The target is a putative histone acetyltransferase-related protein from Hyphomicrobiales: MSVLLGADDQLLGFYAVNAHSVDYAELPKKYARTRPSHSSIPAAFISMIGVDQRFQGNGLGGILLVDALKKLARASETLGIAVVLMDVLDCGNEEATKRRLALYTGYGFSKLENAPLRLFLPIQDARALLI

The starting design is an 87-residue minibinder: SRERLERLGRLVKSMKAFSRKVKVPSEESLKEMEAYFERAIELYRELKDEPDLSEEDRELARRLFYTAMSISTRFVLRFFKIRAESQ

Predicted structure:
């Protein structure tokens, strides 16, 4: 787990990443064109992102996401990571779900074809952050 | 189109200049940086949908967009004087 601390070591937010695999068939067809349909693809999963309620709406979610993406891009230099995954949890609030989807898709993530609340980013996009 | 790609390039230059000009970020400057990045998101979304963009121009658009993202997030970090720690 990684944490984001303020000036007085105040906890502002956190995220967690895990190893994962995804069937190539779960990706949109434009990203699946070069692989057999039964292949599994190594993935990294951003399993949670949390921002302290007192600091929500201030761009901290984007900071956590970019930090996670940079770490995964660096890890991909030595590990076989092809895509980054994350889920948008439906907590019964449709507006919050739409806002989270808009945030993550605005940061370059795309919806999976058969699981529209699961998002993916090709690792080469994350690597562009290291330039 | 080529026009949108050129706008994205100019926007990134403006974001770099804005970031250098602002010595001490404020809530007002944070909102202005957010507006810059929101424009970058819209331009990149449109560029991703362009069917006839060359591969070179697609790669440039990607690099410019993620540069904008990096500038924006570094600026927000300066505002909060934030450090990330792995546990």
């Amino acid at each position: 787990m990684s944490v984001l601390l303020g000036a007085d070591d105040q906890l502002l937010g956190f995220y967690a990443v895990n190893a994962h695999s995804v069937d190539y068939a779960e990706l949109p067809k434009k990203y699946a064109r070069t692989r057999p349909s039964h292949s599994s693809i190594p993935a990294a999963f951003i399993s949670m992102i949390g921002v302290d309620q007192r600091f929500q709406g201030n761009g901290l979610g984007g900071i956590l996401l970019v930090d996670a993406l940079k770490k995964l891009a660096r890890a991909s230099e030595t590990l076989g990571i092809a895509v980054v995954l994350m889920d948008v949890l439906d907590c019964g609030n449709e507006e919050a779900t739409k806002r989270r989807l808009a945030l993550y898709t605005g940061y370059g993530f795309s919806k999976l074809e058969n699981a529209p609340l699961r998002l993916f980013l090709p690792i080469q996009d994350a690597r562009a952050l290291l330039i | 189109s080529r026009e949108r790609l050129e706008r994205l390039g100019r926007l990134v230059k403006s974001m770099k200049a804005f970031s250098r000009k602002v010595k001490v970020p404020s809530e007002e400057s944070l909102k202005e940086m957010e507006a810059y990045f929101e424009r970058a998101i819209e331009l990149y979304r449109e560029l991703k949908d362009e069917p006839d963009l060359s591969e070179e121009d697609r790669e440039l658009a990607r690099r410019l967009f993620y540069t904008a993202m990096s500038i924006s997030t570094r600026f927000v970090l300066r505002f909060f004087k934030i450090r990330a720690e792995s546990q």

The binder's second and third helices lie against a largely helical target surface that includes I63, V66, Y107 and D125, while its tail runs alongside the target's N-terminal strand. All structures and outcomes here are computed predictions about this interface, not measurements. Each candidate mutates the best design so far, the incumbent, and is compared with it.

## Candidate 1: M69L + R83L

Binder M69 rests against target V66, Y107 and L129, while binder R83 pairs backbones with target L5 and forms a salt bridge with D9. What if both become leucine?

Result: The candidate is predicted to bind much more weakly, with no reliable placement on the target. Losing the salt bridge may contribute.

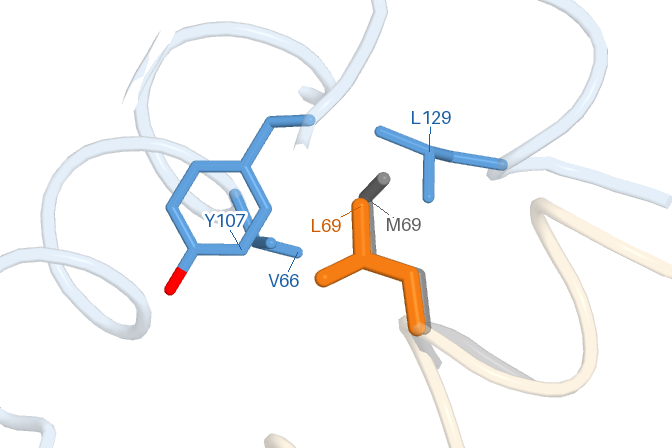
M69L is shown with the old side chain in gray, the new one in orange, and target V66, Y107 and L129 in blue. Each close-up shows one of several predicted models, with close polar atoms joined by dashes; the description keeps to bonds found in a majority of the models.

## Candidate 2: M69L + S86N

In the binder's tail, S86 hydrogen-bonds to target S2 and K71. What happens when S86N accompanies M69L?

Result: The pair is predicted to weaken binding. Leucine keeps methionine's partners, and binder Y66 gains a hydrogen bond to the target's Y107 backbone. However, N86 makes no lasting contact, which may loosen the tail in this candidate.

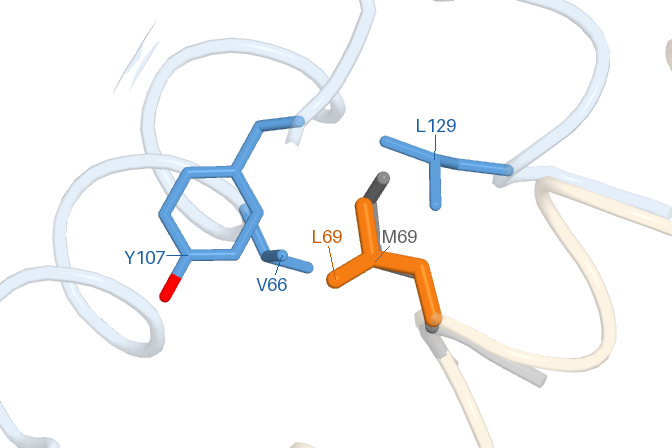
M69L is shown with target V66, Y107 and L129.

## Candidate 3: F37L + Y66W

F37, in the binder's second helix, leans on target Y107. Y66, in the third, hydrogen-bonds to target D125 and touches A128 and L129. How do a smaller leucine and a larger tryptophan fare?

Result: The combination is predicted to be severely damaging. No dependable complex emerges, so contacts cannot show which aromatic replacement matters more.

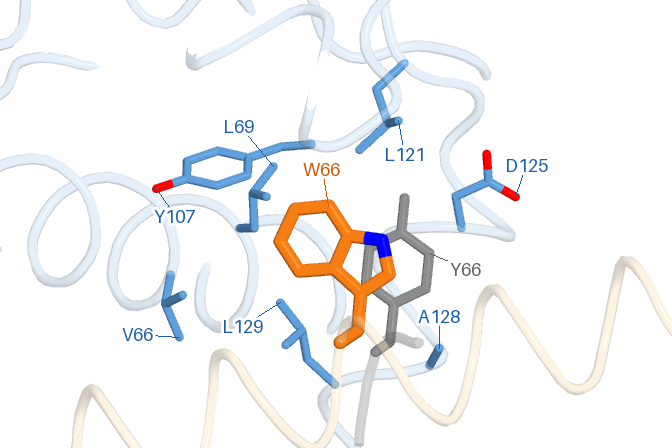
Y66W appears among target Y107, D125, A128 and L129.

## Candidate 4: K48Y + L77I

K48, in the binder's second helix, grazes target G108 and S110, and L77, in the third, sits against target I63. What do tyrosine and isoleucine do here?

Result: This design is predicted to bind far more weakly, and its position is uncertain. A bulky ring may fit poorly, or isoleucine's branching near the backbone may disturb the helix.

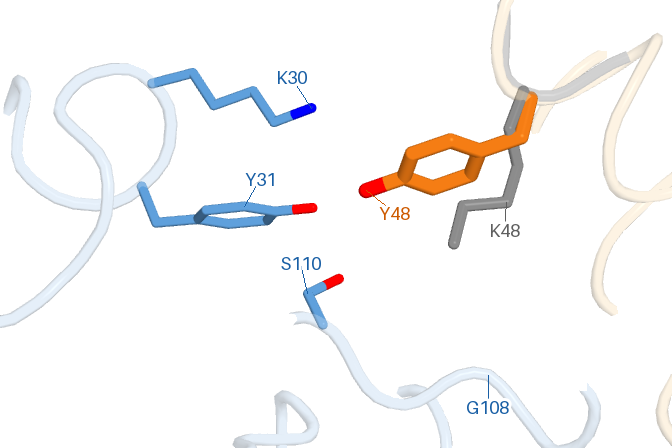
K48Y is overlaid on the incumbent's pose near target K30, Y31, G108 and S110.

## Candidate 5: R62E + I82N

Binder R62 forms a salt bridge with target D125, and I82, in the loop before the binder's strand, nestles against target L4 and L12. What follows from reversing the charge and making the loop residue polar?

Result: The mutations are predicted to weaken binding sharply, leaving no trustworthy pose. Glutamate could repel target D125, and asparagine probably suits the leucines poorly.

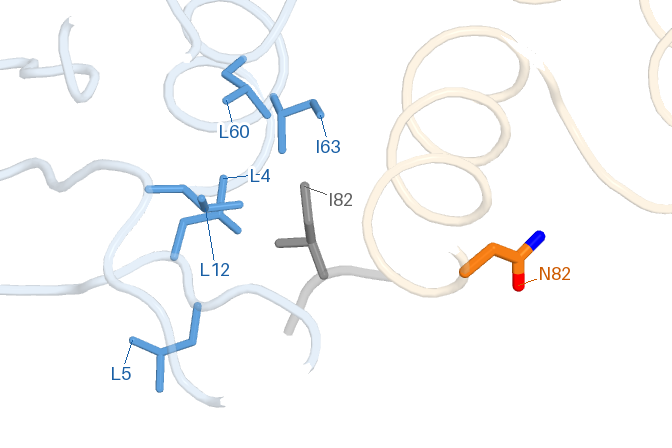
I82N is superimposed on the incumbent's pose beside target L4, L12, L60 and I63.

## Candidate 6: L77A + F80R

Late in the binder's third helix, L77 contacts target I63, and F80 covers target N58 and L60. How do alanine and arginine compare?

Result: The candidate is predicted to bind more weakly. A77 only brushes target I63, and R80 keeps target L60 but not N58. The binder shifts, losing I82's packing and R83's backbone bond to target L5, which suggests that this helix end helps position the tail.

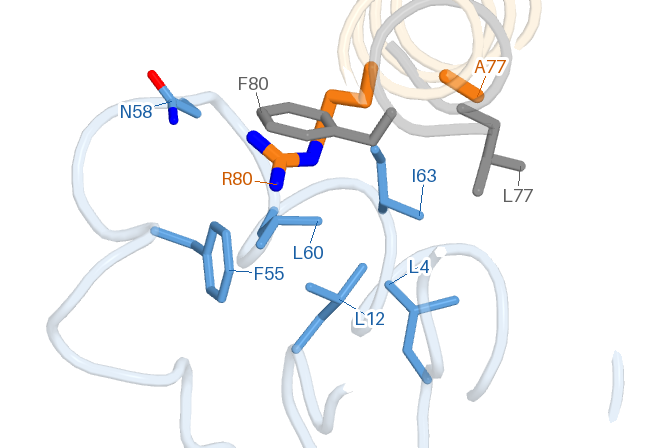
L77A + F80R is shown with target N58, L60 and I63.

## Candidate 7: I41L + T73V

Binder I41, in the second helix, lies over target G106, while T73, in the third, meets target I63 and V66. What comes of replacing each with a hydrophobic residue of similar size?

Result: The pair is predicted to be highly damaging. Without a credible bound structure, the contacts leave this unexplained.

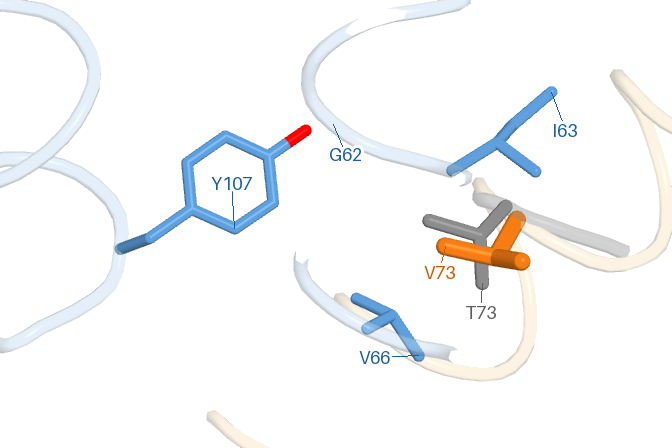
T73V is laid over the incumbent's pose near target G62, I63, V66 and Y107.

## Candidate 8: I41L + K81Y

Binder loop residue K81 skims target L5, G6 and A7. What if it becomes tyrosine, alongside the same I41L mutation over target G106?

Result: Binding is predicted to be much weaker, again with no reliable pose. Sharing I41L with the previous candidate makes that mutation a suspect, though it is not tested alone.

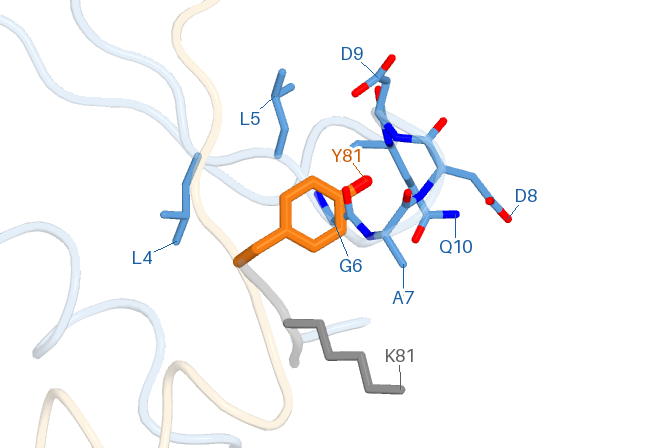
K81Y is overlaid on the incumbent's pose beside target L5, G6 and A7.

## Candidate 9: S70I + I82Y

Binder S70, midway along the third helix, lightly touches target K70 and L129, and binder I82 fits against target L4 and L12. What does extra bulk do?

Result: It is predicted to weaken binding greatly, and the binder cannot be placed with confidence. Crowding at either site is plausible.

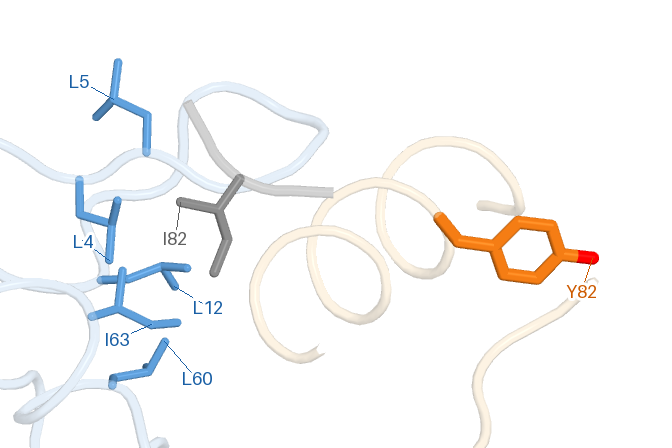
I82Y is superimposed on the incumbent's pose among target L4, L12, L60 and I63.

## Candidate 10: I41Q + S86N

Binder I41 touches target G106, and binder S86 hydrogen-bonds to target S2 and K71. How do amide side chains fare at both positions?

Result: The candidate is predicted to bind more tightly and becomes the incumbent. Q41 keeps the packing and adds a hydrogen bond to the backbone of target G106, while N86 this time retains serine's partners. Glycine leaves its backbone accessible, so the new bond is a plausible reason, although I41Q is not isolated.

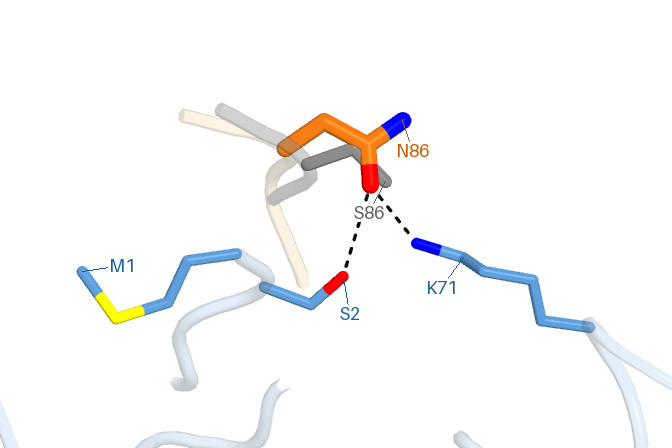
S86N is shown with target M1, S2 and K71.

## Candidate 11: R74D + L77R

Binder R74, near the like-charged target K70 in the starting design, has no stable contact in the incumbent. Binder L77 rests on target I63. What happens when aspartate and arginine take their places?

Result: The pair is predicted to strengthen binding, and both mutations carry forward. D74 forms a salt bridge with target K70, and R77 forms another with target D67 while still lying against I63. Matching charges probably help, and arginine's long hydrocarbon stem can stand in for leucine.

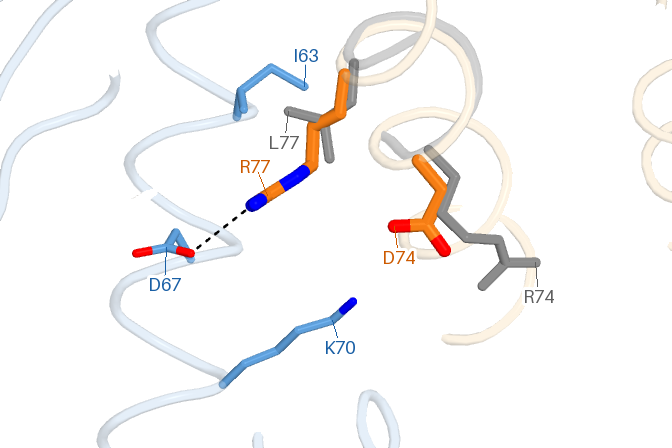
R74D + L77R appears with target I63, D67 and K70.

## Candidate 12: K48R + F80L

Binder K48 sits at the fringe of target G108 and S110, and binder F80 lies against target N58 and L60. What if the first keeps its charge and the second loses its ring?

Result: The combination is predicted to be very damaging, with no well-defined pose. Together with candidate 6, this hints that the ring matters, though both candidates carry another mutation.

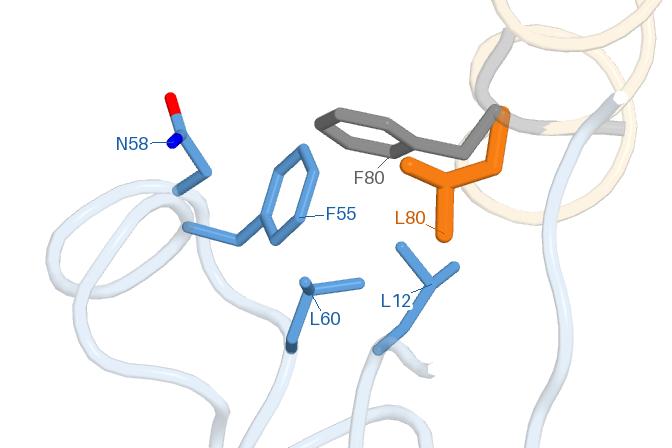
F80L is laid over the incumbent's pose near target L12, F55, N58 and L60.

## Candidate 13: F37Q + Q87R

Binder F37 contacts target Y107, and the binder's terminal Q87 pairs backbones with target M1. What do glutamine and arginine change?

Result: The mutations are predicted to be tolerated, with binding about level, and the incumbent stays. Q37 hydrogen-bonds to target Y107, while R87 keeps the backbone bond and touches target V3. Binder K48 and S70 gain hydrogen bonds as M69 and F80 lose some packing, so the changes may cancel.

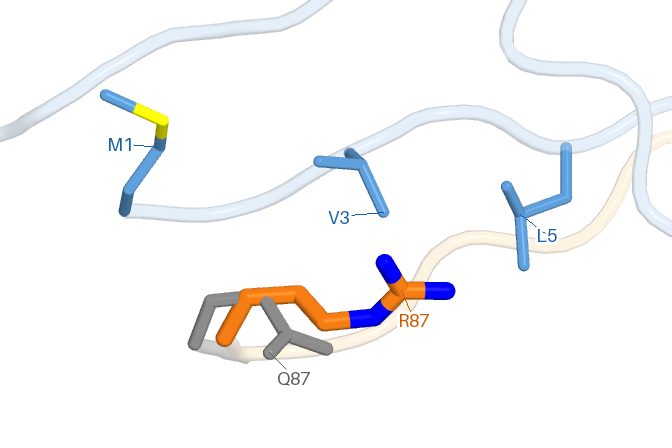
Q87R is shown with target M1, V3 and L5.

## Candidate 14: F65T + Y66L

In the binder's third helix, F65 presses on target Y107, and Y66 engages target D125, A128 and L129. What happens without these neighboring rings?

Result: The candidate is predicted to bind far more weakly and has no convincing bound arrangement. Smaller side chains probably leave gaps, and leucine cannot supply tyrosine's hydrogen bond.

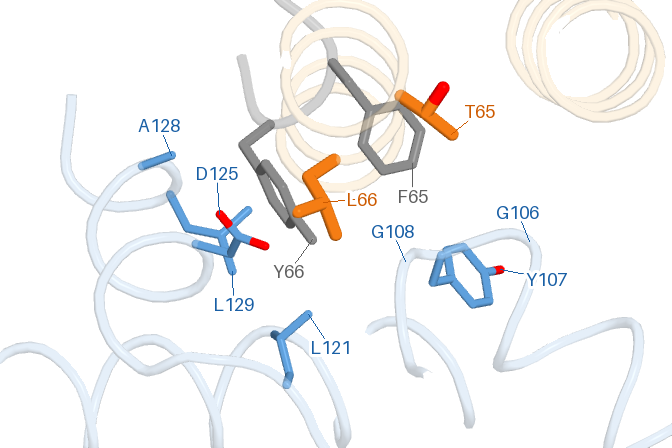
F65T + Y66L appears with target Y107, D125, A128 and L129.

## Candidate 15: Y44E + Y66W

Y44, in the binder's second helix, makes no consistent target contact, whereas Y66 hydrogen-bonds to target D125. How does Y66W fare when paired with Y44E?

Result: The pair is predicted to weaken binding substantially. W66 touches more of the target, including L69, L121 and A126, but loses the hydrogen bond, and the salt bridges from binder R62 and D74 disappear. The larger ring may disrupt these polar contacts, though Y44E could also contribute.

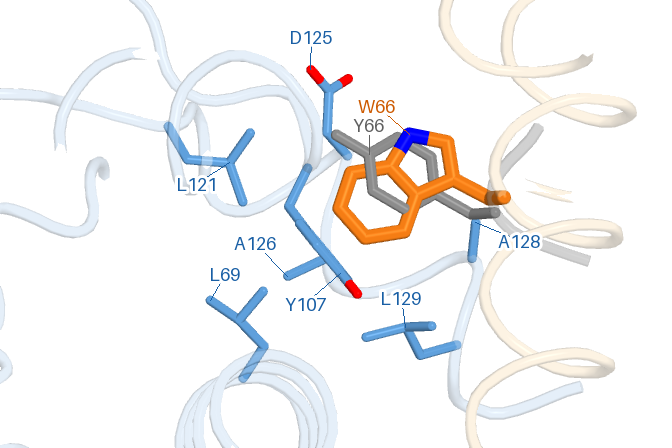
Y66W is shown among target L69, L121, D125, A126, A128 and L129.

## Candidate 16: V76D + I82V

V76, in the binder's third helix, touches target I63, and binder I82 meets target L4 and L12. What do an added charge and a shorter hydrophobic side chain bring?

Result: The mutations are predicted to be advantageous, and both are kept. D76 still touches target I63, and V82 reaches it while retaining target L4 and L12. Binder R62 gains contact with target Q124, while binder T73 loses target I63. Valine may fit the patch better, but the contacts do not explain aspartate's role.

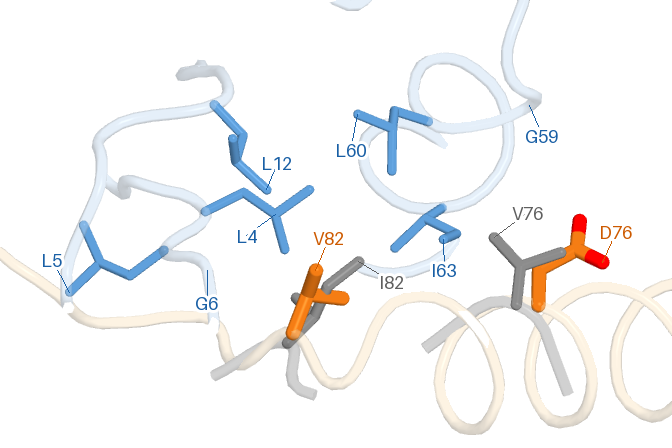
V76D + I82V appears with target L4, L12 and I63.

## What this target wants

The best design carries I41Q + R74D + V76D + L77R + I82V + S86N and is predicted to bind much more tightly than the start, with a confidently modelled interface: SRERLERLGRLVKSMKAFSRKVKVPSEESLKEMEAYFERAQELYRELKDEPDLSEEDRELARRLFYTAMSISTDFDRRFFKVRAENQ

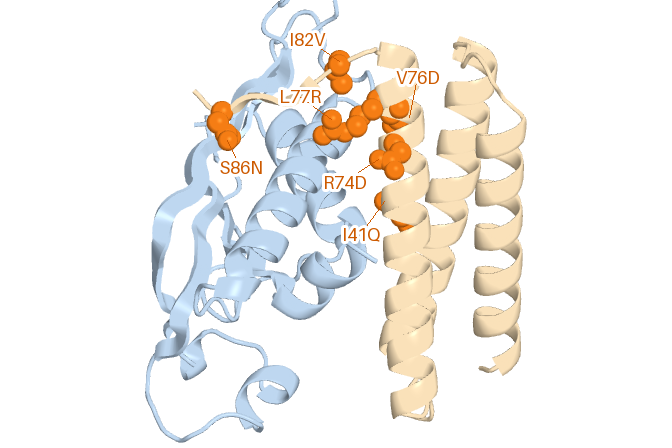
The final complex shows the target in pale blue and the binder in pale orange, with mutated side chains as orange spheres.

The predictions favor a hydrophobic center, with binder F65, Y66 and M69 around target Y107 and L129, and tyrosine also hydrogen-bonding to target D125. Nearby, binder position 37 appears to accept phenylalanine or glutamine. Around this center, they favor complementary polar groups: binder Q41 at the target's G106 backbone, and binder R62, D74 and R77 opposite target D125, K70 and D67, respectively.

Toward the tail, the favored design sets T73 against target V66, D76 against target I63, aromatic F80 over target L60, and compact, hydrophobic V82 against target L4 and L12. Binder R83, E85 and Q87 pair backbones with the target's N-terminal segment, supported by R83's salt bridge and N86's hydrogen bonds.

The predictions disfavor candidates that remove the rings at binder positions 65, 66 or 80, or that introduce tryptophan at 66, leucine at 41 or 69, glutamate at 62, or a polar or bulky residue at 82. Because the mutations come in pairs, each single-position preference remains an inference.